Q: How can an antibody grip a surface where exposed hydrocarbon and loop backbone lie among charges of both signs? That is the problem at this site on a bacterial putative virulence-associated protein.

The target is: MTTRILDTDTLSEILKGRNAQVVARARDYGAQAGRFTITAVTVLEVVSGWQRVGRAEKVQQFLELLSNFEILPLDTQVSEVAGRIEGDLVRTGQPIGRGDVMIAGIAVFHGFPLVTGNTAHYERVQSLGYPLQLDNWKRV

The starting antibody Fv is: VH: EVQLVQSGAEVKKPGESLKISCKGSGYTFTFYSMHWVRQAPGQRLEWMGSINTSNEKPAYNQKFKDRFVFSLDTSVSTAYLQISSLKAEDTAVYYCARLAPPPRLYWGQGTTVTVSS VL: DIQMTQSPSSVSASVGDRVTITCSASQGISFNLNWYQQKPGKAPKLLIYHSSKLESGVPSRFSGSGSGTDFTLTISSLQPEDFATYYCQYGLTVPLTFGGGTKLEIK

Modelled complex:
Amino acid sequence: MTTRILDTDTLSEILKGRNAQVVARARDYGAQAGRFTITAVTVLEVVSGWQRVGRAEKVQQFLELLSNFEILPLDTQVSEVAGRIEGDLVRTGQPIGRGDVMIAGIAVFHGFPLVTGNTAHYERVQSLGYPLQLDNWKRV
Amino acid sequence: EVQLVQSGAEVKKPGESLKISCKGSGYTFTFYSMHWVRQAPGQRLEWMGSINTSNEKPAYNQKFKDRFVFSLDTSVSTAYLQISSLKAEDTAVYYCARLAPPPRLYWGQGTTVTVSS
Amino acid sequence: DIQMTQSPSSVSASVGDRVTITCSASQGISFNLNWYQQKPGKAPKLLIYHSSKLESGVPSRFSGSGSGTDFTLTISSLQPEDFATYYCQYGLTVPLTFGGGTKLEIK
């Protein structure tokens, strides 16, 4: 099983192509997996980022790339998992961003490892007993 | 192919110790937690606990916090269950199981432990 | 901790019968329940995950239903190879917990 979920920052690093280690790991992964897997939350975040600065052409370019990705939705069952994670984080005084919670919920629901450079936030999810495994392509 | 291969059957006397190995192959070992499950003869499955393979932190079922220790050697993709001060009631089959996507257990073949006085 | 209660503890049935096994959680667990089959001397085998999703390679006569606290495993037409013990299992967070099992005996 080779499927891994890319968070928004990891996808952005791949698309920018400036980090040689991330590019190399992405190439090796893509050769084995055939296509990248992202979330609908990442689509929201990338589109929001370009829309905020008025770059409609960048939004369109990104949308044209989406056929190259598997895009995991935030449906009702996934949203319940994400809501449980967020509620537990808040109750224990360890909040993380709403987008990170939604991505964590998708990863936990599907059981796929999450590729992220922001491991500290997602380790809070692990500490609550959720079966979330992490990979970081910026490190050896 | 994903495989969990456990060490062979053991016959022990009360008071002795043993260490069961569980070698994972065909997947990235640090991506999926490893769980240990006990089944005494003719009895139900008992979850003993797990170890998070990304940070090596164990979580034990309260019943198994005393004489049972989980550990890892990630360089050889192997999880270990160590049982000290063996008792006759430790006679059981011990399974390792990794969490598989979507979340559910994928099981090793089991290790039969017999403790007889 | 979440306690899983399974019933019946055993059932005898004939080939071709419809068999229903139930599992109750001590609190709401939504869809976070798996079902396993265990034959004597073998490791458990996954049948159903997320309450109702059939594992690849499992015959379609097996089905799961339920959400919240009450769950059902159904075998629509019992076959001789279905003689086994069946376990439900809570699996969203540790500690994971198993039901007490249901031993299915075929007459």
């Amino acid at each position: 099983m080779t499927t891994r979920i890319l968070d928004t920052d990891t996808l952005s690093e791949i698309l920018k192509g400036r980090n040689a280690q991330v590019v190399a790991r992405a190439r090796d992964y893509g050769a084995q997996a055939g296509r990248f897997t992202i979330t609908a939350v990442t689509v929201l975040e990338v589109v929001s980022g370009w829309q905020r600065v008025g770059r409609a052409e960048k939004v369109q370019q990104f949308l044209e790339l989406l056929s190259n990705f598997e895009i995991l939705p935030l449906d009702t069952q996934v949203s319940e998992v994400a809501g449980r994670i967020e509620g537990d984080l808040v109750r224990t005084g360890q909040p993380i961003g709403r987008g990170d919670v939604m991505i964590a919920g998708i990863a936990v629901f599907h059981g796929f490892p999450l590729v992220t450079g922001n491991t500290a936030h997602y380790e809070r999810v692990q500490s609550l007993g959720y079966p979330l495994q992490l990979d970081n392509w910026k490190r050896v | 192919e994903v495989q969990l291969v456990q060490s062979g059957a053991e016959v022990k006397k009360p008071g002795e110790s043993l260490k069961i190995s569980c070698k994972g192959s065909g997947y990235t070992f640090t991506f999926y937690s490893m769980h240990w499950v006990r089944q005494a003869p003719g009895q139900r499955l008992e979850w003993m606990g797990s170890i998070n393979t990304s940070n090596e932190k164990p979580a034990y079922n309260q019943k198994f916090k005393d004489r049972f220790v989980f550990s890892l050697d990630t360089s050889v993709s192997t999880a270990y269950l160590q049982i000290s001060s063996l008792k006759a009631e430790d006679t059981a089959v011990y399974y390792c199981a990794r969490l598989a996507p979507p979340p559910r257990l994928y099981w090793g073949q089991g290790t039969t432990v017999t403790v007889s006085s | 901790d979440i306690q899983m209660t399974q019933s019946p503890s055993s059932v005898s049935a004939s080939v071709g019968d419809r068999v229903t096994i139930t599992c109750s959680a001590s609190q709401g667990i939504s869809f976070n329940l798996n079902w396993y089959q265990q034959k004597p001397g073998k490791a458990p085998k996954l049948l159903i995950y997320h309450s109702s999703k059939l594992e690849s390679g499992v015959p379609s006569r097996f089905s799961g239903s339920g959400s919240g606290t009450d769950f059902t495993l159904t075998i629509s037409s019992l076959q001789p190879e279905d003689f086994a013990t069946y376990y439900c299992q809570y699996g969203l967070t540790v500690p994971l917990t198993f039901g007490g099992g249901t031993k299915l005996e075929i007459k």

A: Every structure and binding effect here is inferred by computation, not observed. Numbering is sequential along each chain; antibody residues are marked VH or VL, and unmarked residues are the target's.

Q: What does VH p.Asn52Val do in CDR-H2?

A: The prediction is essentially unchanged, so the starting sequence remains the working design. Amide and branched hydrocarbon alike only graze Gln126 and Gln133.

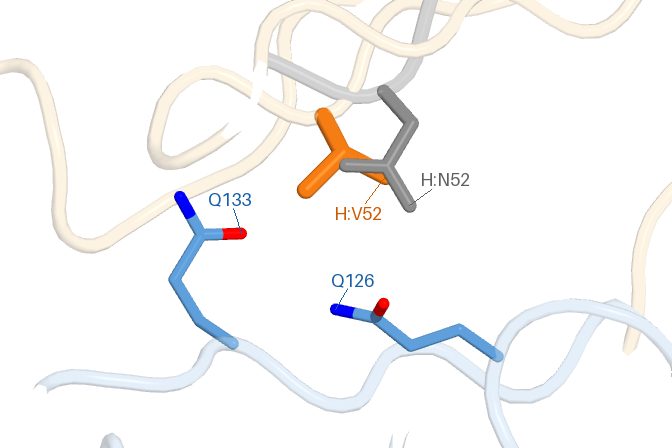
VH p.Asn52Val near Gln126 and Gln133, with the old side chain gray, the new one orange and target residues blue. The close-ups each come from a single predicted structure, whose polar contacts are dashed; the text counts only contacts that most of the models share.

Q: And VL p.Asn32Phe, in CDR-L1?

A: It is predicted to stabilize the complex and joins the working design. The asparagine has no steady partner, whereas the ring lies against helical Val81 and Arg84, probably covering the valine and the arginine's hydrocarbon stem.

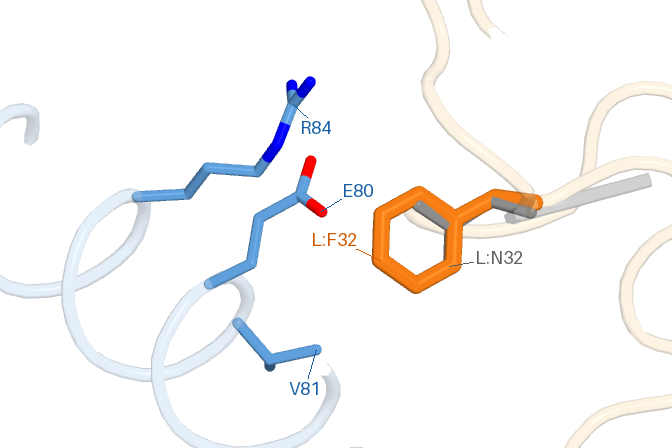
VL p.Asn32Phe beside Glu80, Val81 and Arg84.

Q: What about VH p.Thr28Phe + VL p.His50Tyr?

A: This variant comes out behind in the prediction and is dropped. In CDR-H1, phenylalanine meets Thr2 and Gln32, where threonine only brushes Thr2. In CDR-L2, tyrosine keeps histidine's contact with Phe109 and hydrogen-bonds to its backbone. These added contacts leave the setback unexplained.

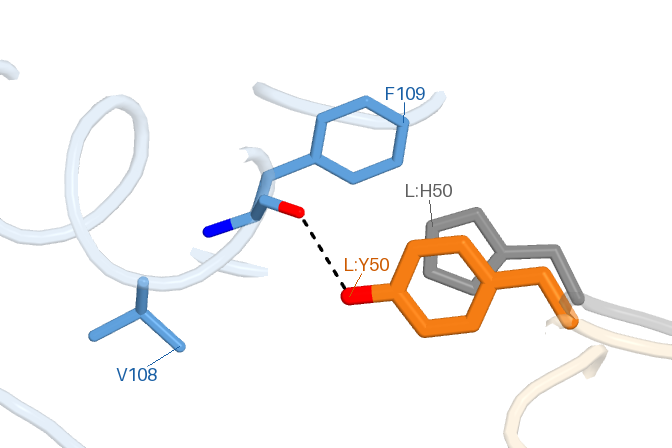
VL p.His50Tyr beside Val108 and Phe109.

Q: How does VL p.Leu92Phe + VL p.Thr93Lys fare in CDR-L3?

A: It comes out about level in the prediction and is not kept. Phenylalanine extends leucine's Tyr130 contact to Val81 and Val108. Lysine retains threonine's contacts with Gly129 and Tyr130, reaches Leu128 and forms a salt bridge with Asp88, but also approaches the similarly charged Arg91.

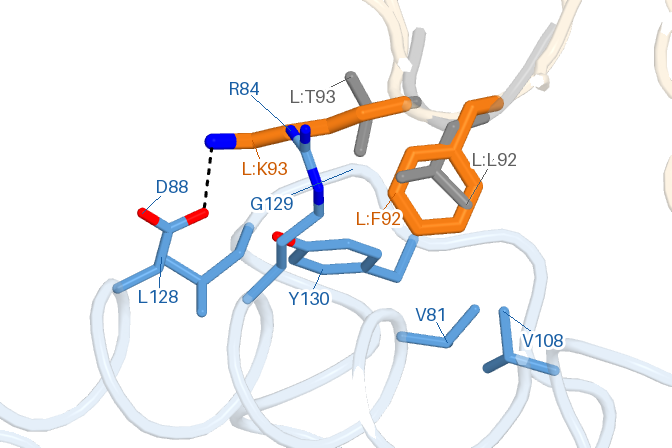
VL p.Leu92Phe + VL p.Thr93Lys among Val81, Asp88, Val108 and Tyr130.

Q: And VL p.Thr93Lys + VL p.Val94Leu?

A: The pair is expected to help greatly, and both swaps are carried forward. Lysine again pairs with Asp88 near Arg91. Leucine preserves valine's packing and backbone hydrogen bond with Gly129 while reaching Pro131. Charge pairing and longer nonpolar reach may both contribute, but neither swap is isolated.

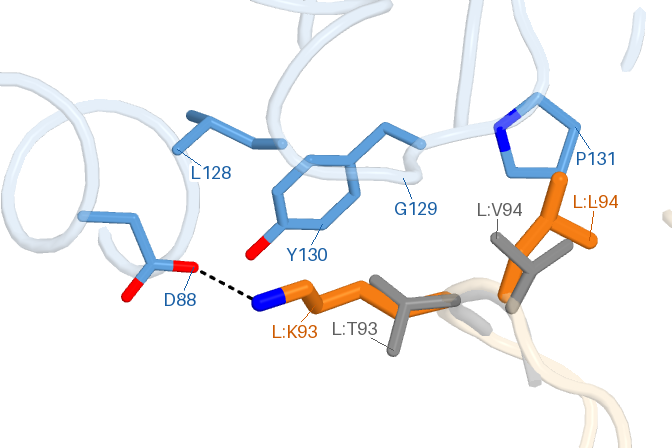
VL p.Thr93Lys + VL p.Val94Leu among Asp88, Gly129, Tyr130 and Pro131.

Q: What happens with VL p.Phe32Glu?

A: It is predicted to destabilize the complex severely, so phenylalanine stays. Packing against Val81 dwindles to a glancing touch. A carboxylate probably makes a poor cover for this nonpolar spot, particularly near Glu80.

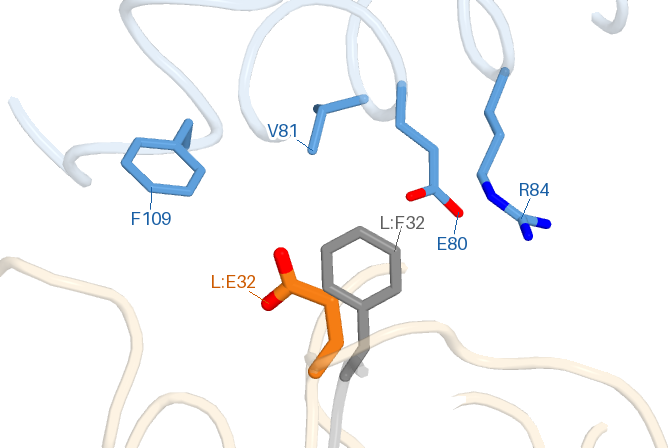
VL p.Phe32Glu beside Glu80, Val81, Arg84 and Phe109.

Q: What about VH p.Ser33Val, in CDR-H1?

A: That is expected to hurt and is set aside. Valine rests against Gln133, which serine scarcely reaches, so lost contact is not the explanation.

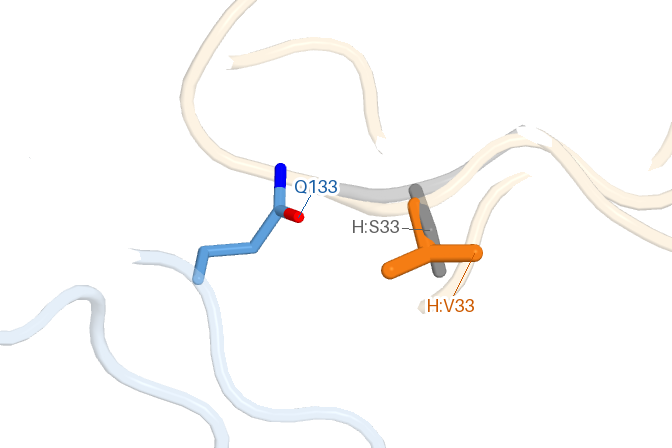
VH p.Ser33Val beside Gln133.

Q: And VH p.Ser33Ala?

A: Alanine falls far behind in the prediction, so serine remains. Both only skim Gln133. Since larger and smaller nonpolar replacements each lose ground, the hydroxyl may matter, perhaps for loop shape.

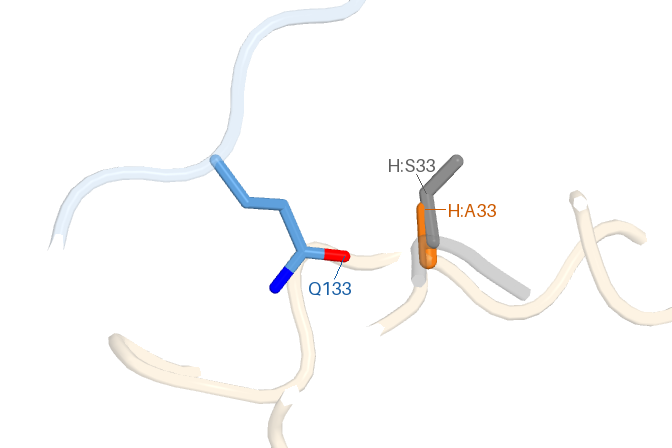
VH p.Ser33Ala beside Gln133.

Q: What does VL p.Phe31Arg do in CDR-L1?

A: It is expected to hurt badly and is discarded. Phenylalanine sits against Gln77 and Phe109, and losing that aromatic packing is a plausible cause. The variant cannot be placed reliably, however, so arginine's contacts are unknown.

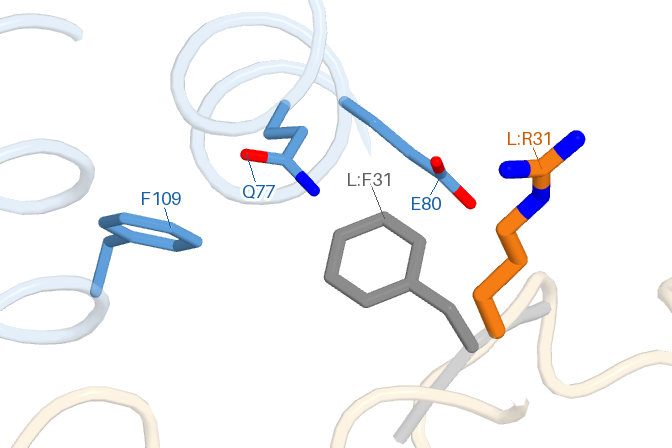
VL p.Phe31Arg with Gln77, Glu80 and Phe109.

Q: How about VH p.Phe31Ile + VL p.Ser51Ala?

A: Predicted binding hardly moves, and neither swap is kept. In CDR-H1, isoleucine retains Pro113 but trades Thr2 and Arg4 for Gln133 and Asp135. Elsewhere, new packing appears while hydrogen bonds to Gln133 vanish, possibly cancelling out. The CDR-L2 position has no steady contact either way.

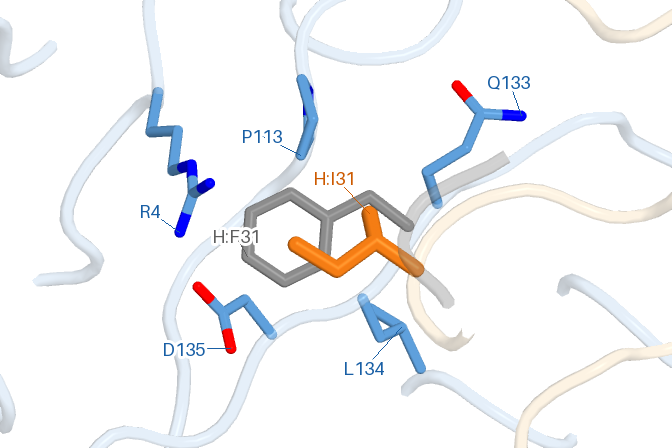
VH p.Phe31Ile near Arg4, Pro113, Gln133 and Asp135, with the old binder overlaid on the new pose.

Q: What about VH p.Pro101Ala + VH p.Pro103Ala, in CDR-H3?

A: Together they are predicted to destabilize the complex strongly, so the prolines stay. VH Ala101 keeps Gly111 but loses Phe112, and VH Ala103 lets go of Gly111. Some hydrogen bonds to Gln133 also disappear. One or both prolines may supply stiffness as well as packing.

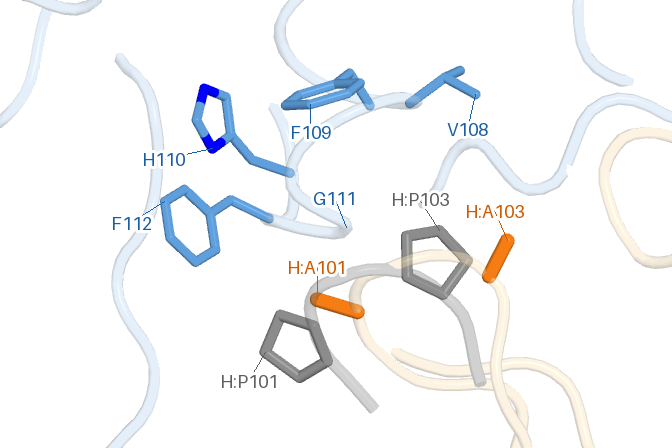
VH p.Pro101Ala + VH p.Pro103Ala beside the target stretch from Val108 to Phe112.

Q: And VH p.Pro102Leu + VL p.Leu94Ile?

A: This variant comes out far behind in the prediction and is dropped. Beforehand, the CDR-H3 proline lightly touches Phe109 and His110, while VL Leu94 engages Gly129 and Pro131. Afterward the pose is too uncertain to interpret, and neither swap can be singled out.

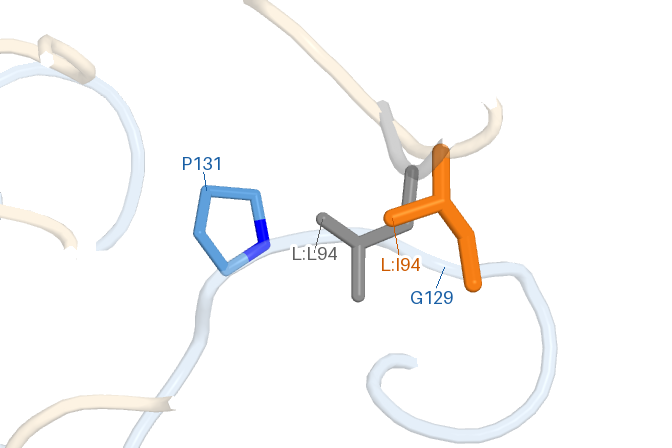
VL p.Leu94Ile with Gly129 and Pro131.

Q: What does VL p.Phe31Tyr do?

A: It is expected to make little difference, and phenylalanine stays. Tyrosine keeps the Gln77 and Phe109 packing and adds a hydrogen bond to the Gln77 backbone. Alongside the arginine result, this suggests the ring is what counts.

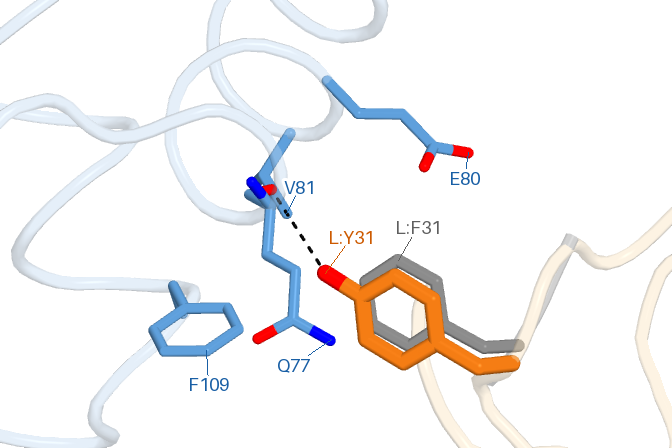
VL p.Phe31Tyr beside Gln77, Glu80, Val81 and Phe109.

Q: And VH p.Ala100Gly, in CDR-H3?

A: Glycine comes out ahead in the prediction and enters the working design. Neither residue steadily touches the target, so the effect seems indirect, perhaps through a freer backbone. VH Pro103 shifts from Gly111 to His110, VH Tyr32 gains Pro113, and VL Phe32 gains Glu80.

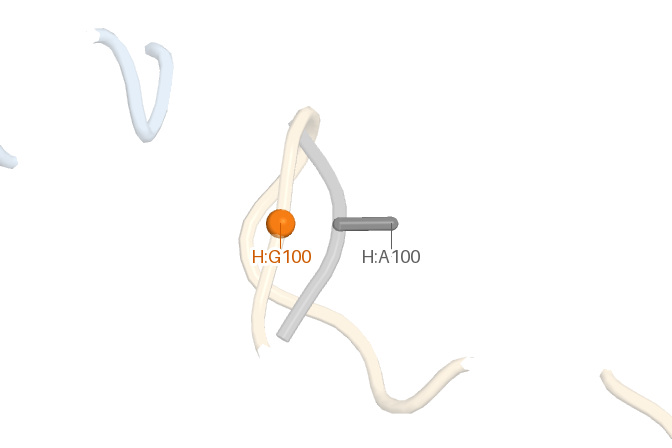
VH p.Ala100Gly, with no target residue close enough to draw.

Q: How does VH p.Ser54Asn + VL p.Leu94Ile fare?

A: It is expected to hurt and is not adopted. The CDR-H2 position still only grazes Gln133 and Leu134, and isoleucine keeps leucine's Gly129 contacts. Neighboring VL Lys93 loses a hydrogen bond to the Leu128 backbone, which may contribute, though either swap could be responsible.

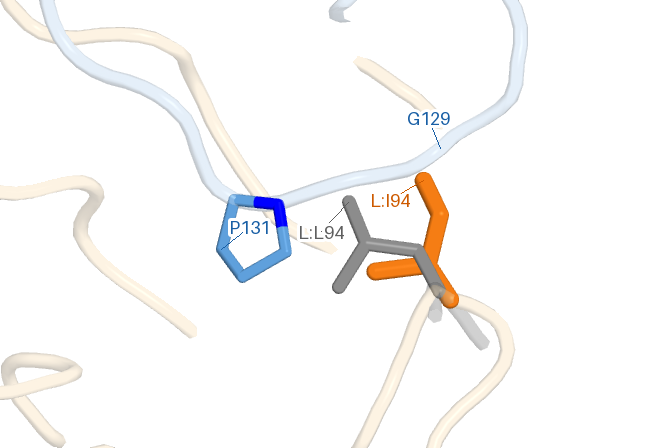
VL p.Leu94Ile beside Gly129 and Pro131.

Q: What about VL p.Phe32Leu?

A: Leucine is predicted to destabilize the complex, so the ring remains. Phenylalanine covers Glu80, Val81 and Arg84, whereas leucine merely brushes the latter two. Being nonpolar seems insufficient without the ring's breadth.

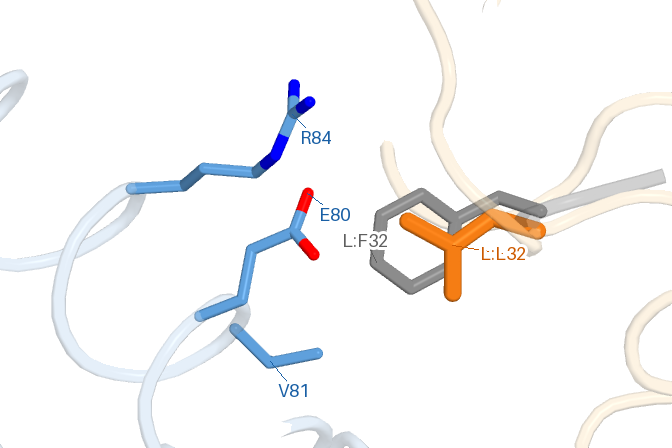
VL p.Phe32Leu beside Glu80, Val81 and Arg84.

Q: And VH p.Pro103His?

A: It trails the working design in the prediction and is left out. Histidine exchanges proline's Phe109 and His110 contacts for packing against Val108 and a hydrogen bond to its backbone, while VL Phe32 loses Glu80. The new bond apparently does not repay the disturbed fit.

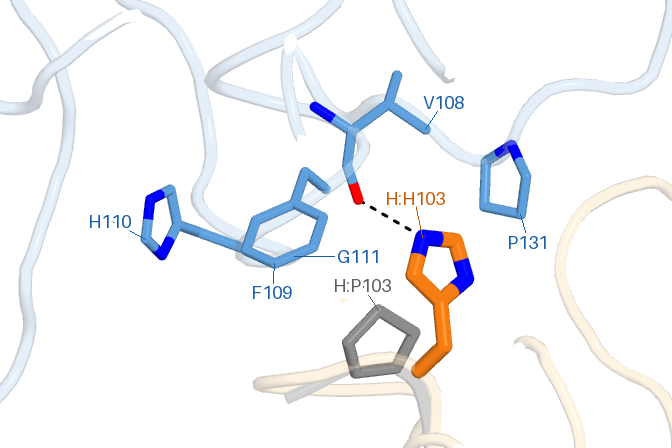
VH p.Pro103His among Val108, Phe109, His110, Gly111 and Pro131.

Q: Which design is best overall?

A: The one carrying VH p.Ala100Gly + VL p.Asn32Phe + VL p.Thr93Lys + VL p.Val94Leu. It comes out far ahead of the start in the prediction, with a confidently modelled interface.

Its sequence is: VH: EVQLVQSGAEVKKPGESLKISCKGSGYTFTFYSMHWVRQAPGQRLEWMGSINTSNEKPAYNQKFKDRFVFSLDTSVSTAYLQISSLKAEDTAVYYCARLGPPPRLYWGQGTTVTVSS VL: DIQMTQSPSSVSASVGDRVTITCSASQGISFFLNWYQQKPGKAPKLLIYHSSKLESGVPSRFSGSGSGTDFTLTISSLQPEDFATYYCQYGLKLPLTFGGGTKLEIK

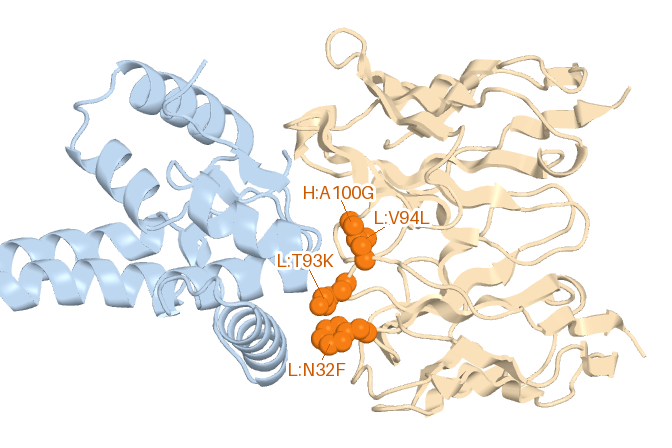
The final complex, with the target pale blue, the binder pale orange and side chains that differ from the start as orange spheres.

Q: So what does this target want from a binder?

A: The predictions favor aromatic rings against its helices: phenylalanine or tyrosine at VL 31 for Gln77 and Phe109, and phenylalanine at VL 32 over Glu80, Val81 and Arg84. They favor VL Lys93 and VL Leu94 together, pairing with Asp88 and hydrogen-bonding to the backbone of Leu128 and Gly129.

In VH, they favor glycine at 100 beside prolines at 101 and 103, which cover Phe109 through Phe112, and serine at 33. VH Thr30 and VH Thr53 supply hydrogen bonds to Gln133.

They disfavor arginine at VL 31, glutamate or leucine at VL 32, valine or alanine at VH 33, histidine at VH 103, and removing both of those prolines. An added contact or hydrogen bond alone is no assurance of better predicted binding.